The target is an HTH dtxR-type domain-containing protein from Thermoplasmata, or possibly one domain of it: MKKKTVEEYIEVIFSLQHGKEYAHTTDIAKEMNIKPSSVTEMLQKLDNDGFIEYHSYKGAKLTKRGEKIANELEMKHHTIEEFLIMLGVNEKNAKEDACEIEHHVSNETIEHLVHFIESFRKKDRRGQGIKEK

The starting binder is a nanobody, numbered here sequentially along its chain: QVQLQESGGGLVQPGGSLRLSCAASGSTISNYKMGWYRQDPGKGRELVALIYPLGITQYAGSVKGRFTISRDNAKNTVYLEMSSLKPEDTAVYYCNALLGGRYGGRYSFWGQGTQVTVSS

The two are predicted to dock like this:
């Protein structure tokens, strides 16, 4: 099973739980545009692997392990998006590209990217007062 | 879950200034893209300003040069400094924390809002 697919389910459940205790199976299926039967099959696997608690009447709830992954993906997403904006990528493409890249980079890569951004911004502040014409 | 509380709104004369604050609790906001939106009665919310985790900002054209968004991650707080206020800036101002990812971007945490009224 692909890491990206697991992470996308975790993200959907994380987002749907905002304002709700559980992400309902039909809502997950609707958001991902896939059959409810495929969602149910995946939720059972995620439950067995300890990422969610699945209840056939209530839906899915992230475990602490699942929440940790969701929070790591939030950090990766926004760091990558911000970097792409710095490079001059437009907002729509920066968001879409960050959505894909976040599933394929290590925490180490993101840590180095954060340090690079911070260093670059420090240099930019030292150039404060220089006007472009 | 992140809970957001706005403050700092009020009545101000045209040309005046206000500082809005958005205090977060329940979780740190240091990794989130944060935003200020505003809403007139009966209308949708419109973007005012965004700030990324490492400090890059974006502004709506109508407020650029007059408003400044900032964040203090140590205080878990986001600010909106508003100057040269105009009657058309009158609105309820909302803070939000935006979720990332393919499916998270449609969902965000919202505060309750703070009223800003610019009138003589």
């Amino acid at each position: 099973m692909k890491k990206k697919t697991v992470e996308e389910y975790i993200e959907v459940i994380f987002s749907l739980q905002h304002g709700k205790e559980y992400a309902h199976t039909t809502d997950i299926a609707k958001e991902m545009n896939i059959k409810p039967s495929s969602v149910t099959e995946m939720l059972q696997k995620l439950d067995n692997d300890g990422f969610i608690e699945y209840h056939s009447y209530k839906g899915a709830k992230l475990t602490k392990r699942g929440e940790k992954i969701a929070n790591e993906l939030e950090m990766k997403h926004h760091t990558i998006e911000e970097f792409l904006i710095m490079l001059g990528v437009n907002e729509k493409n920066a968001k879409e590209d960050a959505c894909e890249i976040e599933h394929h980079v290590s925490n180490e890569t993101i840590e180095h990217l954060v340090h690079f951004i911070e260093s670059f911004r420090k240099k930019d502040r030292r150039g404060q007062g220089i006007k472009e014409k | 879950q992140v809970q957001l509380q706005e403050s700092g709104g009020g009545l101000v004369q045209p040309g005046g200034s206000l500082r809005l604050s958005c205090a977060a609790s329940g979780s740190t906001i240091s990794n989130y893209k944060m935003g200020w939106y505003r809403q007139d009665p009966g209308k949708g919310r419109e973007l005012v300003a965004l700030i990324y985790p490492l400090g890059i900002t974006q502004y709506a054209g109508s407020v650029k040069g007059r408003f400044t968004i900032s964040r203090d991650n140590a205080k878990n707080t986001v600010y909106l400094e508003m100057s040269s206020l105009k009657p058309e800036d009158t609105a309820v101002y909302y803070c939000n924390a935006l979720l990332g990812g393919r499916y998270g971007g449609r969902y965000s945490f919202w505060g309750q809002g703070t009223q800003v009224t610019v009138s003589s």

The site is largely helical and rich in glutamate. The binder's CDR1 and CDR2 lie against target residues from E74 to E91, with CDR2 also reaching V114, I117 and R121. CDR3 covers the target's E8, V12, F14, S15, H18 and E31 and extends to H77 and E100. None of these binders has been made or assayed, and all structures and outcomes are computed. Each mutant is compared with the current lead, initially the starting nanobody.

Swapped into CDR3, G100S is predicted to leave binding essentially unchanged. Glycine's backbone hydrogen bond to target E74 disappears, and the serine only grazes E74, H77 and H78. CDR1 loses packing while CDR2 gains some, which may balance out. The mutation is not kept.

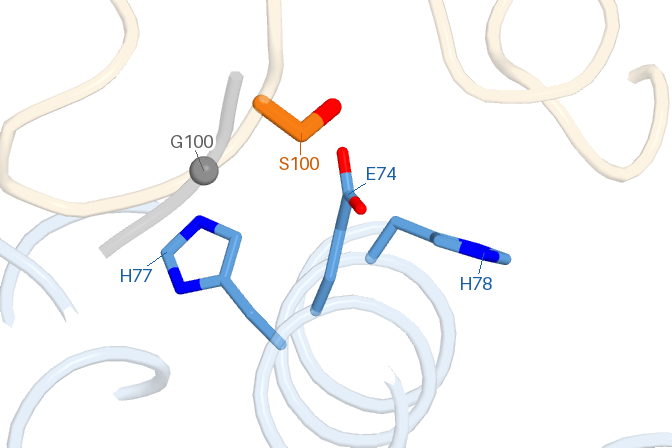
G100S beside target E74, H77 and H78, with the old side chain in gray, the new one in orange and target residues in blue. Each close-up shows one of several predicted models, with close polar atoms joined by dashes; the text goes by what most predictions agree on, which may be fewer bonds.

When introduced into CDR2, G55A+Q58E impairs predicted binding. Alanine preserves the backbone hydrogen bond to target E82, but the glutamine that bonded to and packed against target E91 becomes a like charge beside it. Repulsion is a plausible cause, although neither mutation is tested alone.

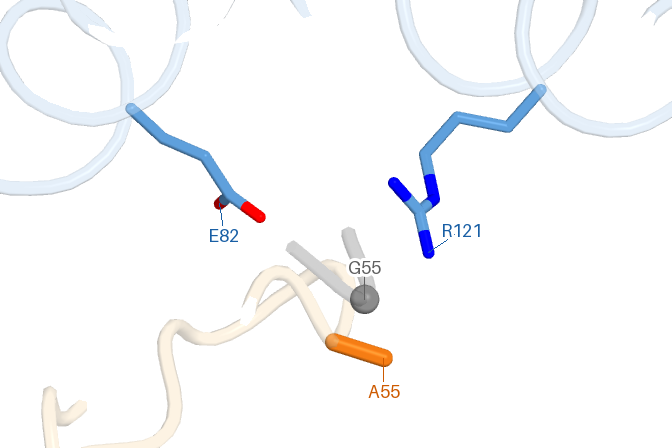
G55A with target E82 and R121.

According to the structural model, G101R in CDR3 decreases binding. Arginine forms salt bridges with target E11 and E102, but glycine's backbone hydrogen bond to H77 is lost, as is CDR1 packing on M75, E74 and H78. The added charge apparently cannot repay the disturbance caused by a bulky side chain.

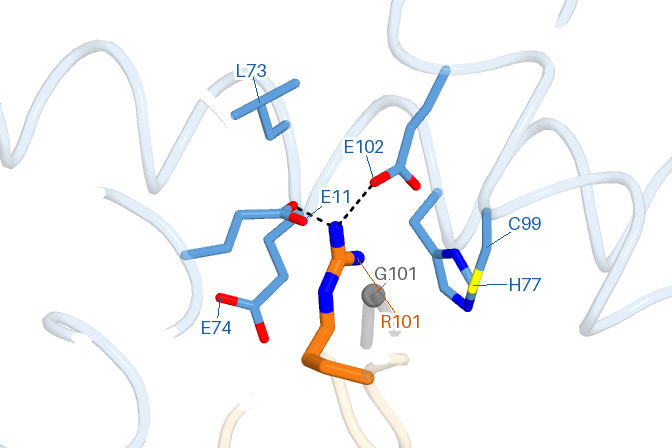
G101R with target E11, E74, H77 and E102.

For G105A, also in CDR3, the prediction is neutral. Glycine only brushes target K95 and alanine makes no lasting contact, so little is at stake. The lead retains glycine.

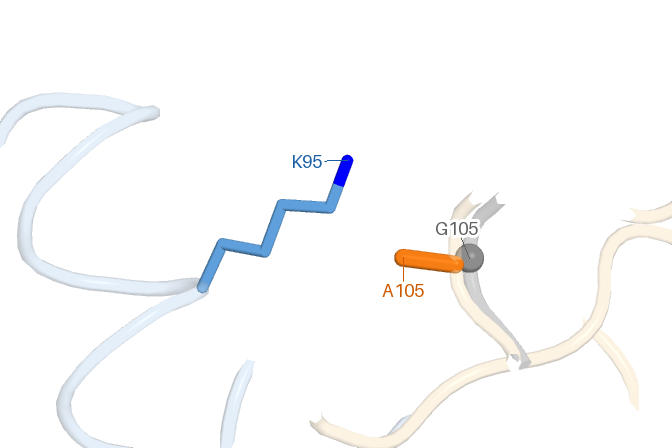
G105A with target K95.

Applied to CDR2 of the current lead, Y52K is predicted to disfavor binding strongly. Tyrosine hydrogen-bonds to target E81 and packs against E81 and E82, whereas the mutant cannot be placed reliably on the target. Lysine might seem suited to two glutamates, but the ring's shape may matter more than charge.

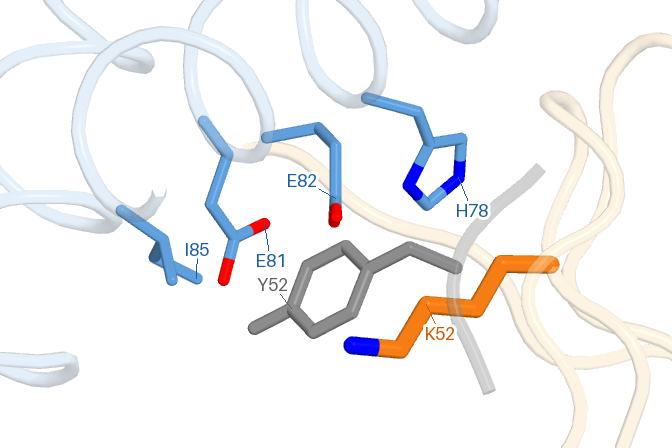
Y52K with target H78, E81, E82 and I85.

With I56T in CDR2, predicted binding improves. Isoleucine packed on target E82 and M86. Threonine gives up the M86 contact, keeps the packing and backbone hydrogen bond to E82, and adds side-chain hydrogen bonds to E82 and R121. Its hydroxyl can both donate and accept, which probably suits this charged pair. The mutant becomes the current lead.

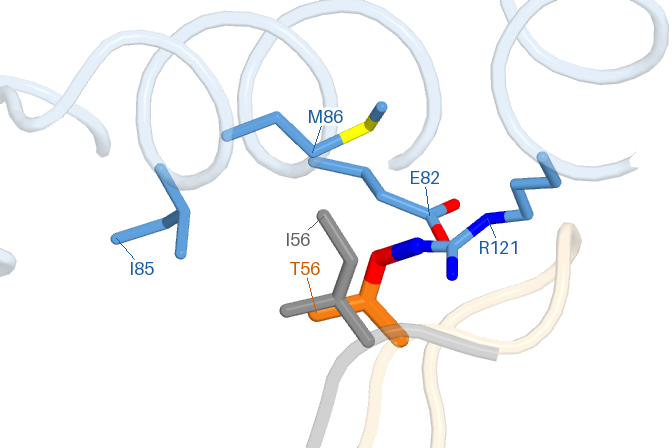
I56T with target E82, M86 and R121.

Swapped into this lead, N31D+S108T is expected to weaken binding. Residue 31 in CDR1 still packs on target M75, and residue 108 in CDR3 still only skims H18. Binder Y32 loses its packing on E74. Extra negative charge may be unwelcome on an acidic surface, but the contacts explain little.

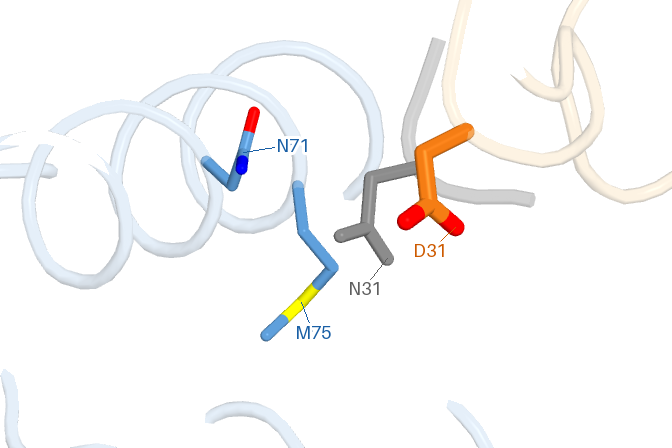
N31D with target N71 and M75.

When introduced together, Y52R+R102Y impairs modelled binding. Arginine at 52 maintains the packing on target E81 and E82 and forms salt bridges with E81 and E91. In CDR3, tyrosine at 102 trades a salt bridge with E100 for packing on K95 and C99. CDR1 packing is also lost, and the cost cannot be assigned to either mutation.

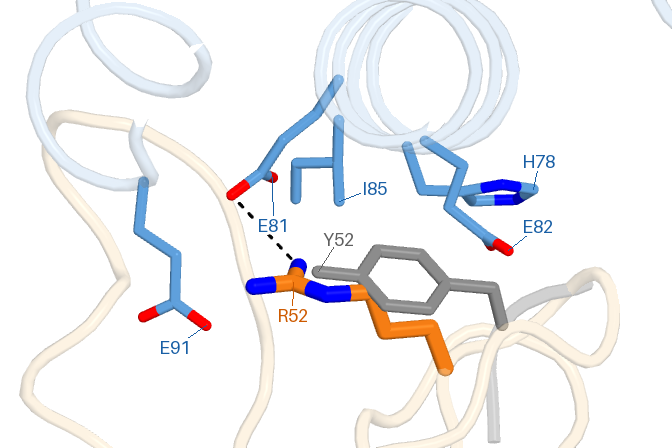
Y52R with target E81, E82 and E91.

In the model, L54T in CDR2 decreases binding. Leucine packs on target E82, V114 and I117, and its backbone bonds to E82 and R121. Threonine keeps the packing partners and bonds to E82 through its side chain, but those backbone bonds vanish, along with that of binder G55 to E82. A short, branched residue probably seats the loop less well on this partly hydrophobic patch.

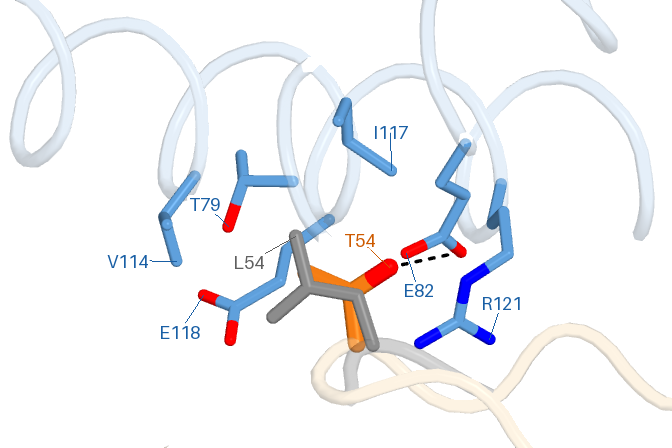
L54T with target E82, V114, I117 and R121.

The computed effect of Y103H in CDR3 is unfavorable. Tyrosine spans target E8, V12, E31 and M32, whereas histidine reaches only E31. A new hydrogen bond there seems insufficient to replace the larger ring's packing.

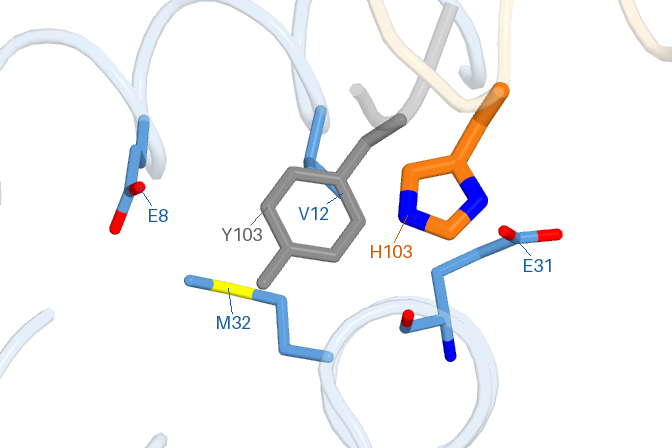
Y103H with target E8, V12, E31 and M32.

Applied to CDR1, K33H disfavors binding in the prediction. Lysine packs on target H78 and forms a salt bridge with E81, while histidine offers only a hydrogen bond to E81. The binder shifts, and its Y52 loses its own bond to E81. Being shorter and mostly uncharged, histidine is probably a poorer partner for the glutamate.

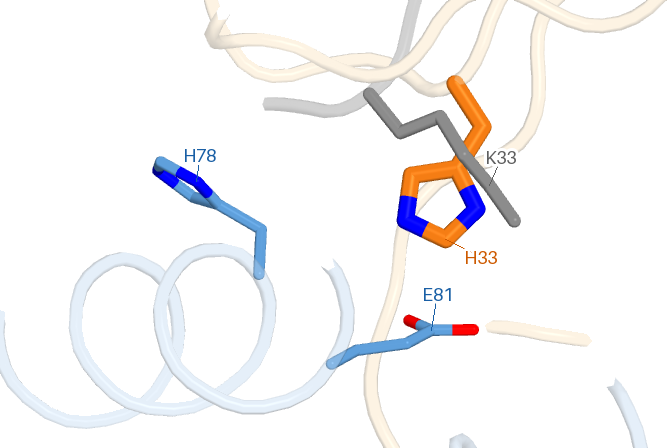
K33H with target H78 and E81.

With Y52T+L98V, predicted binding suffers. Threonine hydrogen-bonds to target E82 but lacks the ring's packing, and valine in CDR3 loses leucine's backbone bond to H78. The binder's K33 salt bridge to E81 and the backbone bonds from L54 and G55 to E82 also go, suggesting that the pair loosens the center of the interface.

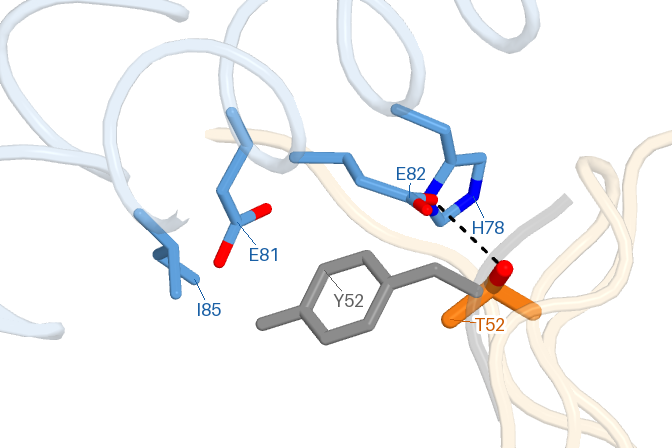
Y52T with target E81, E82 and I85.

Swapped into the current lead, Y52L+L99F is predicted to impair binding severely. Leucine at 52 packs on target E82 but abandons E81. Phenylalanine at 99 in CDR3 stays against F14 and E74 while exchanging S15 for H18, and CDR1 packing is lost. The missing tyrosine is a reasonable suspect, though the larger residue at 99 may contribute.

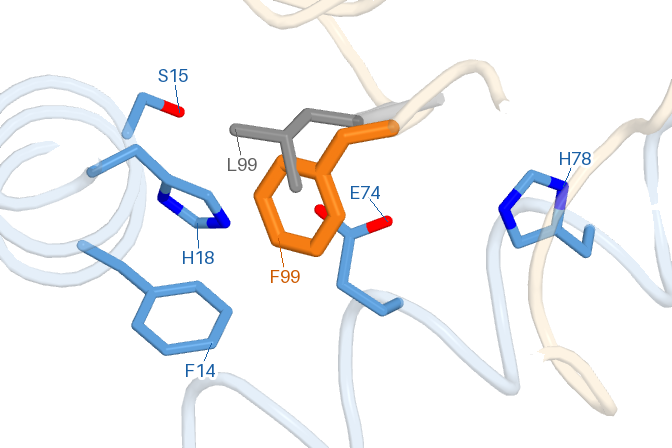
L99F with target F14, S15, H18 and E74.

When introduced into the lead, L54P+L99D greatly reduces predicted binding. No dependable bound arrangement emerges. Proline removes a backbone NH where CDR2 bonds to target E82, and aspartate puts negative charge where leucine packed on F14, S15 and E74. Either could be disruptive.

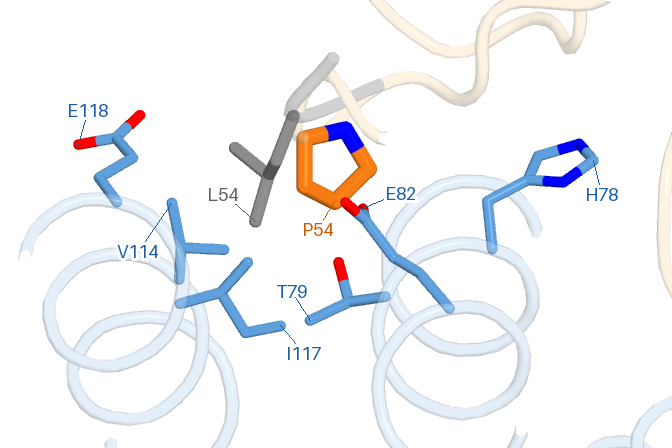
L54P with target E82, V114 and I117.

According to the model, Y52K+G105Q decreases binding sharply. Lysine packs on target E82 but makes no salt bridge and loses E81. Glutamine gives residue 105 a contact with K95, yet the result echoes Y52K alone, pointing to the lysine as the likely cause.

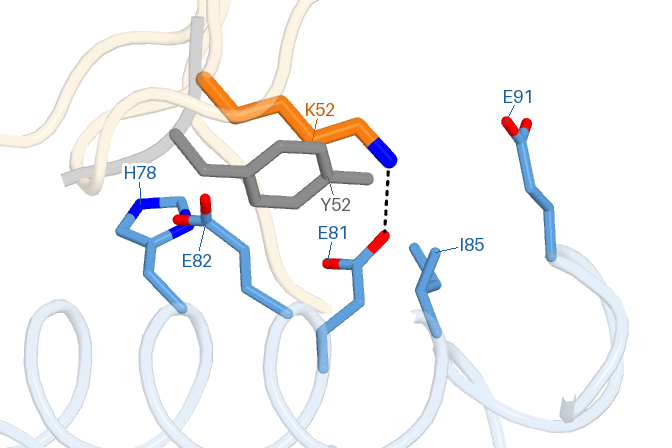
Y52K with target E81, E82 and E91.

For Y32D+L98Q, no appreciable effect on binding is predicted. In CDR1, tyrosine's hydrogen bond to target N71 and packing on E74 give way to a like charge near E74. Glutamine at 98 preserves the backbone bond to H78, and binder G55 gains one to R121. Both positions may be tolerant, or the effects may cancel. The pair is not adopted.

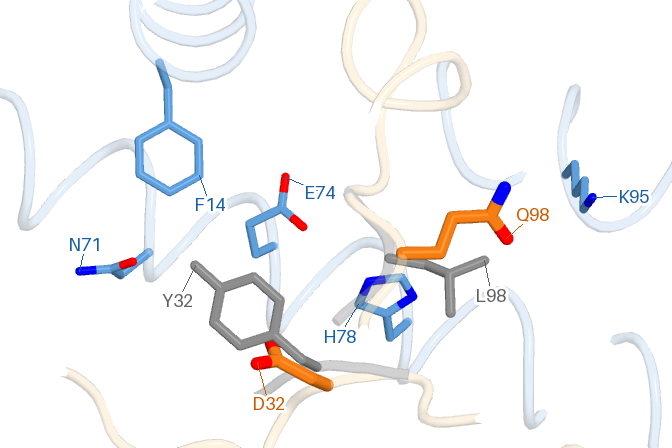
Y32D+L98Q with target N71, E74 and H78.

Applied to the lead that now carries T56, G101R strongly disfavors predicted binding. This time arginine forms a salt bridge with target E74, and the binder shifts. The backbone bond to H77 and the CDR1 packing are again lost, supporting the inference that this position has little room for a large side chain.

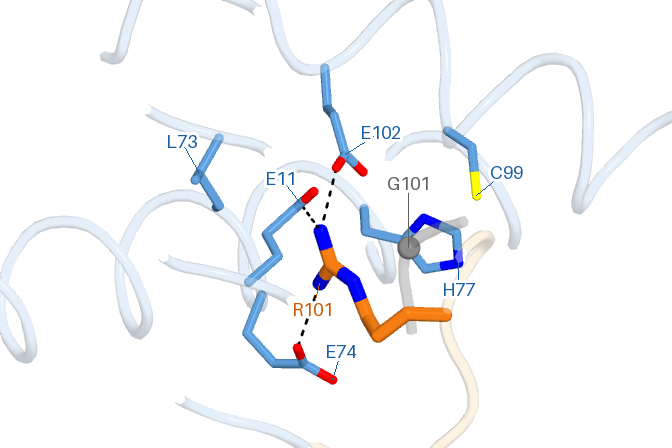
G101R with target E11, E74, H77 and E102.

With G104R+Y107F in CDR3, modelled binding improves. Glycine at 104 only grazed target S15, and arginine finds no stable partner. Phenylalanine at 107 surrenders tyrosine's hydrogen bond to E31 but extends its packing from S15 to F14 and H18. The binder shifts, giving up earlier CDR1 packing while its N31 bonds to H78 and its Y52 reaches I85. Better ring packing or attraction between arginine and the acidic surface could contribute, but neither mutation is isolated. Both are carried forward.

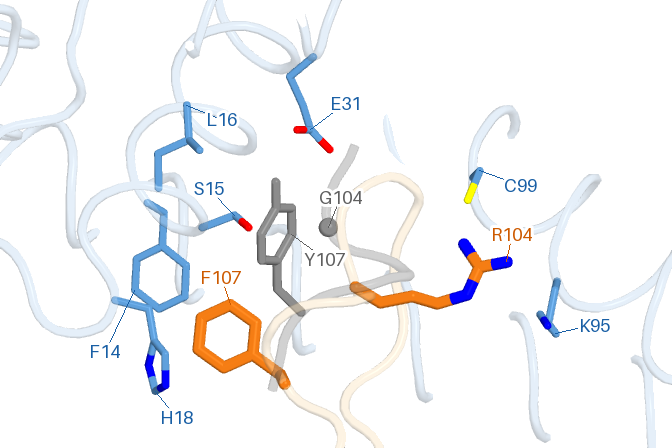
G104R+Y107F with target F14, S15, H18 and E31.

The best design overall is I56T+G104R+Y107F, which has a confidently modelled interface and is predicted to bind far better than the starting nanobody. Its sequence is: QVQLQESGGGLVQPGGSLRLSCAASGSTISNYKMGWYRQDPGKGRELVALIYPLGTTQYAGSVKGRFTISRDNAKNTVYLEMSSLKPEDTAVYYCNALLGGRYRGRFSFWGQGTQVTVSS

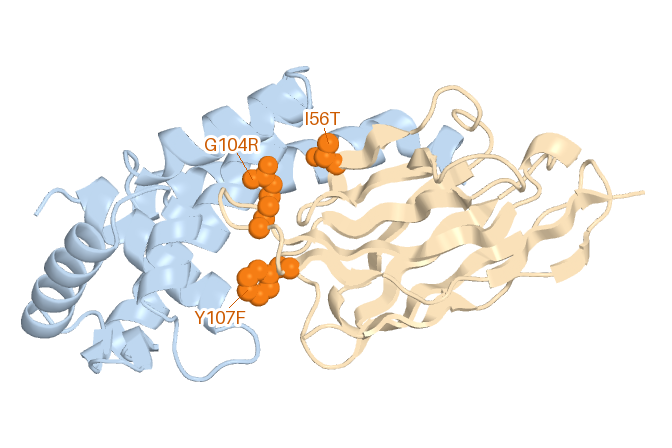
The final complex, with the target in pale blue, the binder in pale orange and the side chains that differ from the start as orange spheres.

Against this target, the predictions favor a binder that grips E81 and E82 with CDR1 and CDR2. That means the positive charge of K33 facing E81, the ring of Y52 across both glutamates, hydrophobic L54 against V114 and I117, and the small hydroxyl side chain of T56 at E82, supported by backbone bonds from residues 54 to 56. In CDR3, they favor glycine at 101 beside target H77 and a large aromatic residue at 103 over V12 and E31. They also favor F107 against F14, S15 and H18, with the evidence limited to its pairing with R104. Binder R102 and R106 supply salt bridges to target E8, E100 and E31, although their individual value is untested.

The predictions argue against replacing Y52, especially with lysine, against smaller polar residues at 33, 54 or 103, and against arginine at 101. Acidic residues at 31, 58 and 99 appear only in unfavorable pairs and deserve caution. Although the target is acidic, new salt bridges are not enough to improve predicted binding when they come at the expense of existing packing and backbone hydrogen bonds.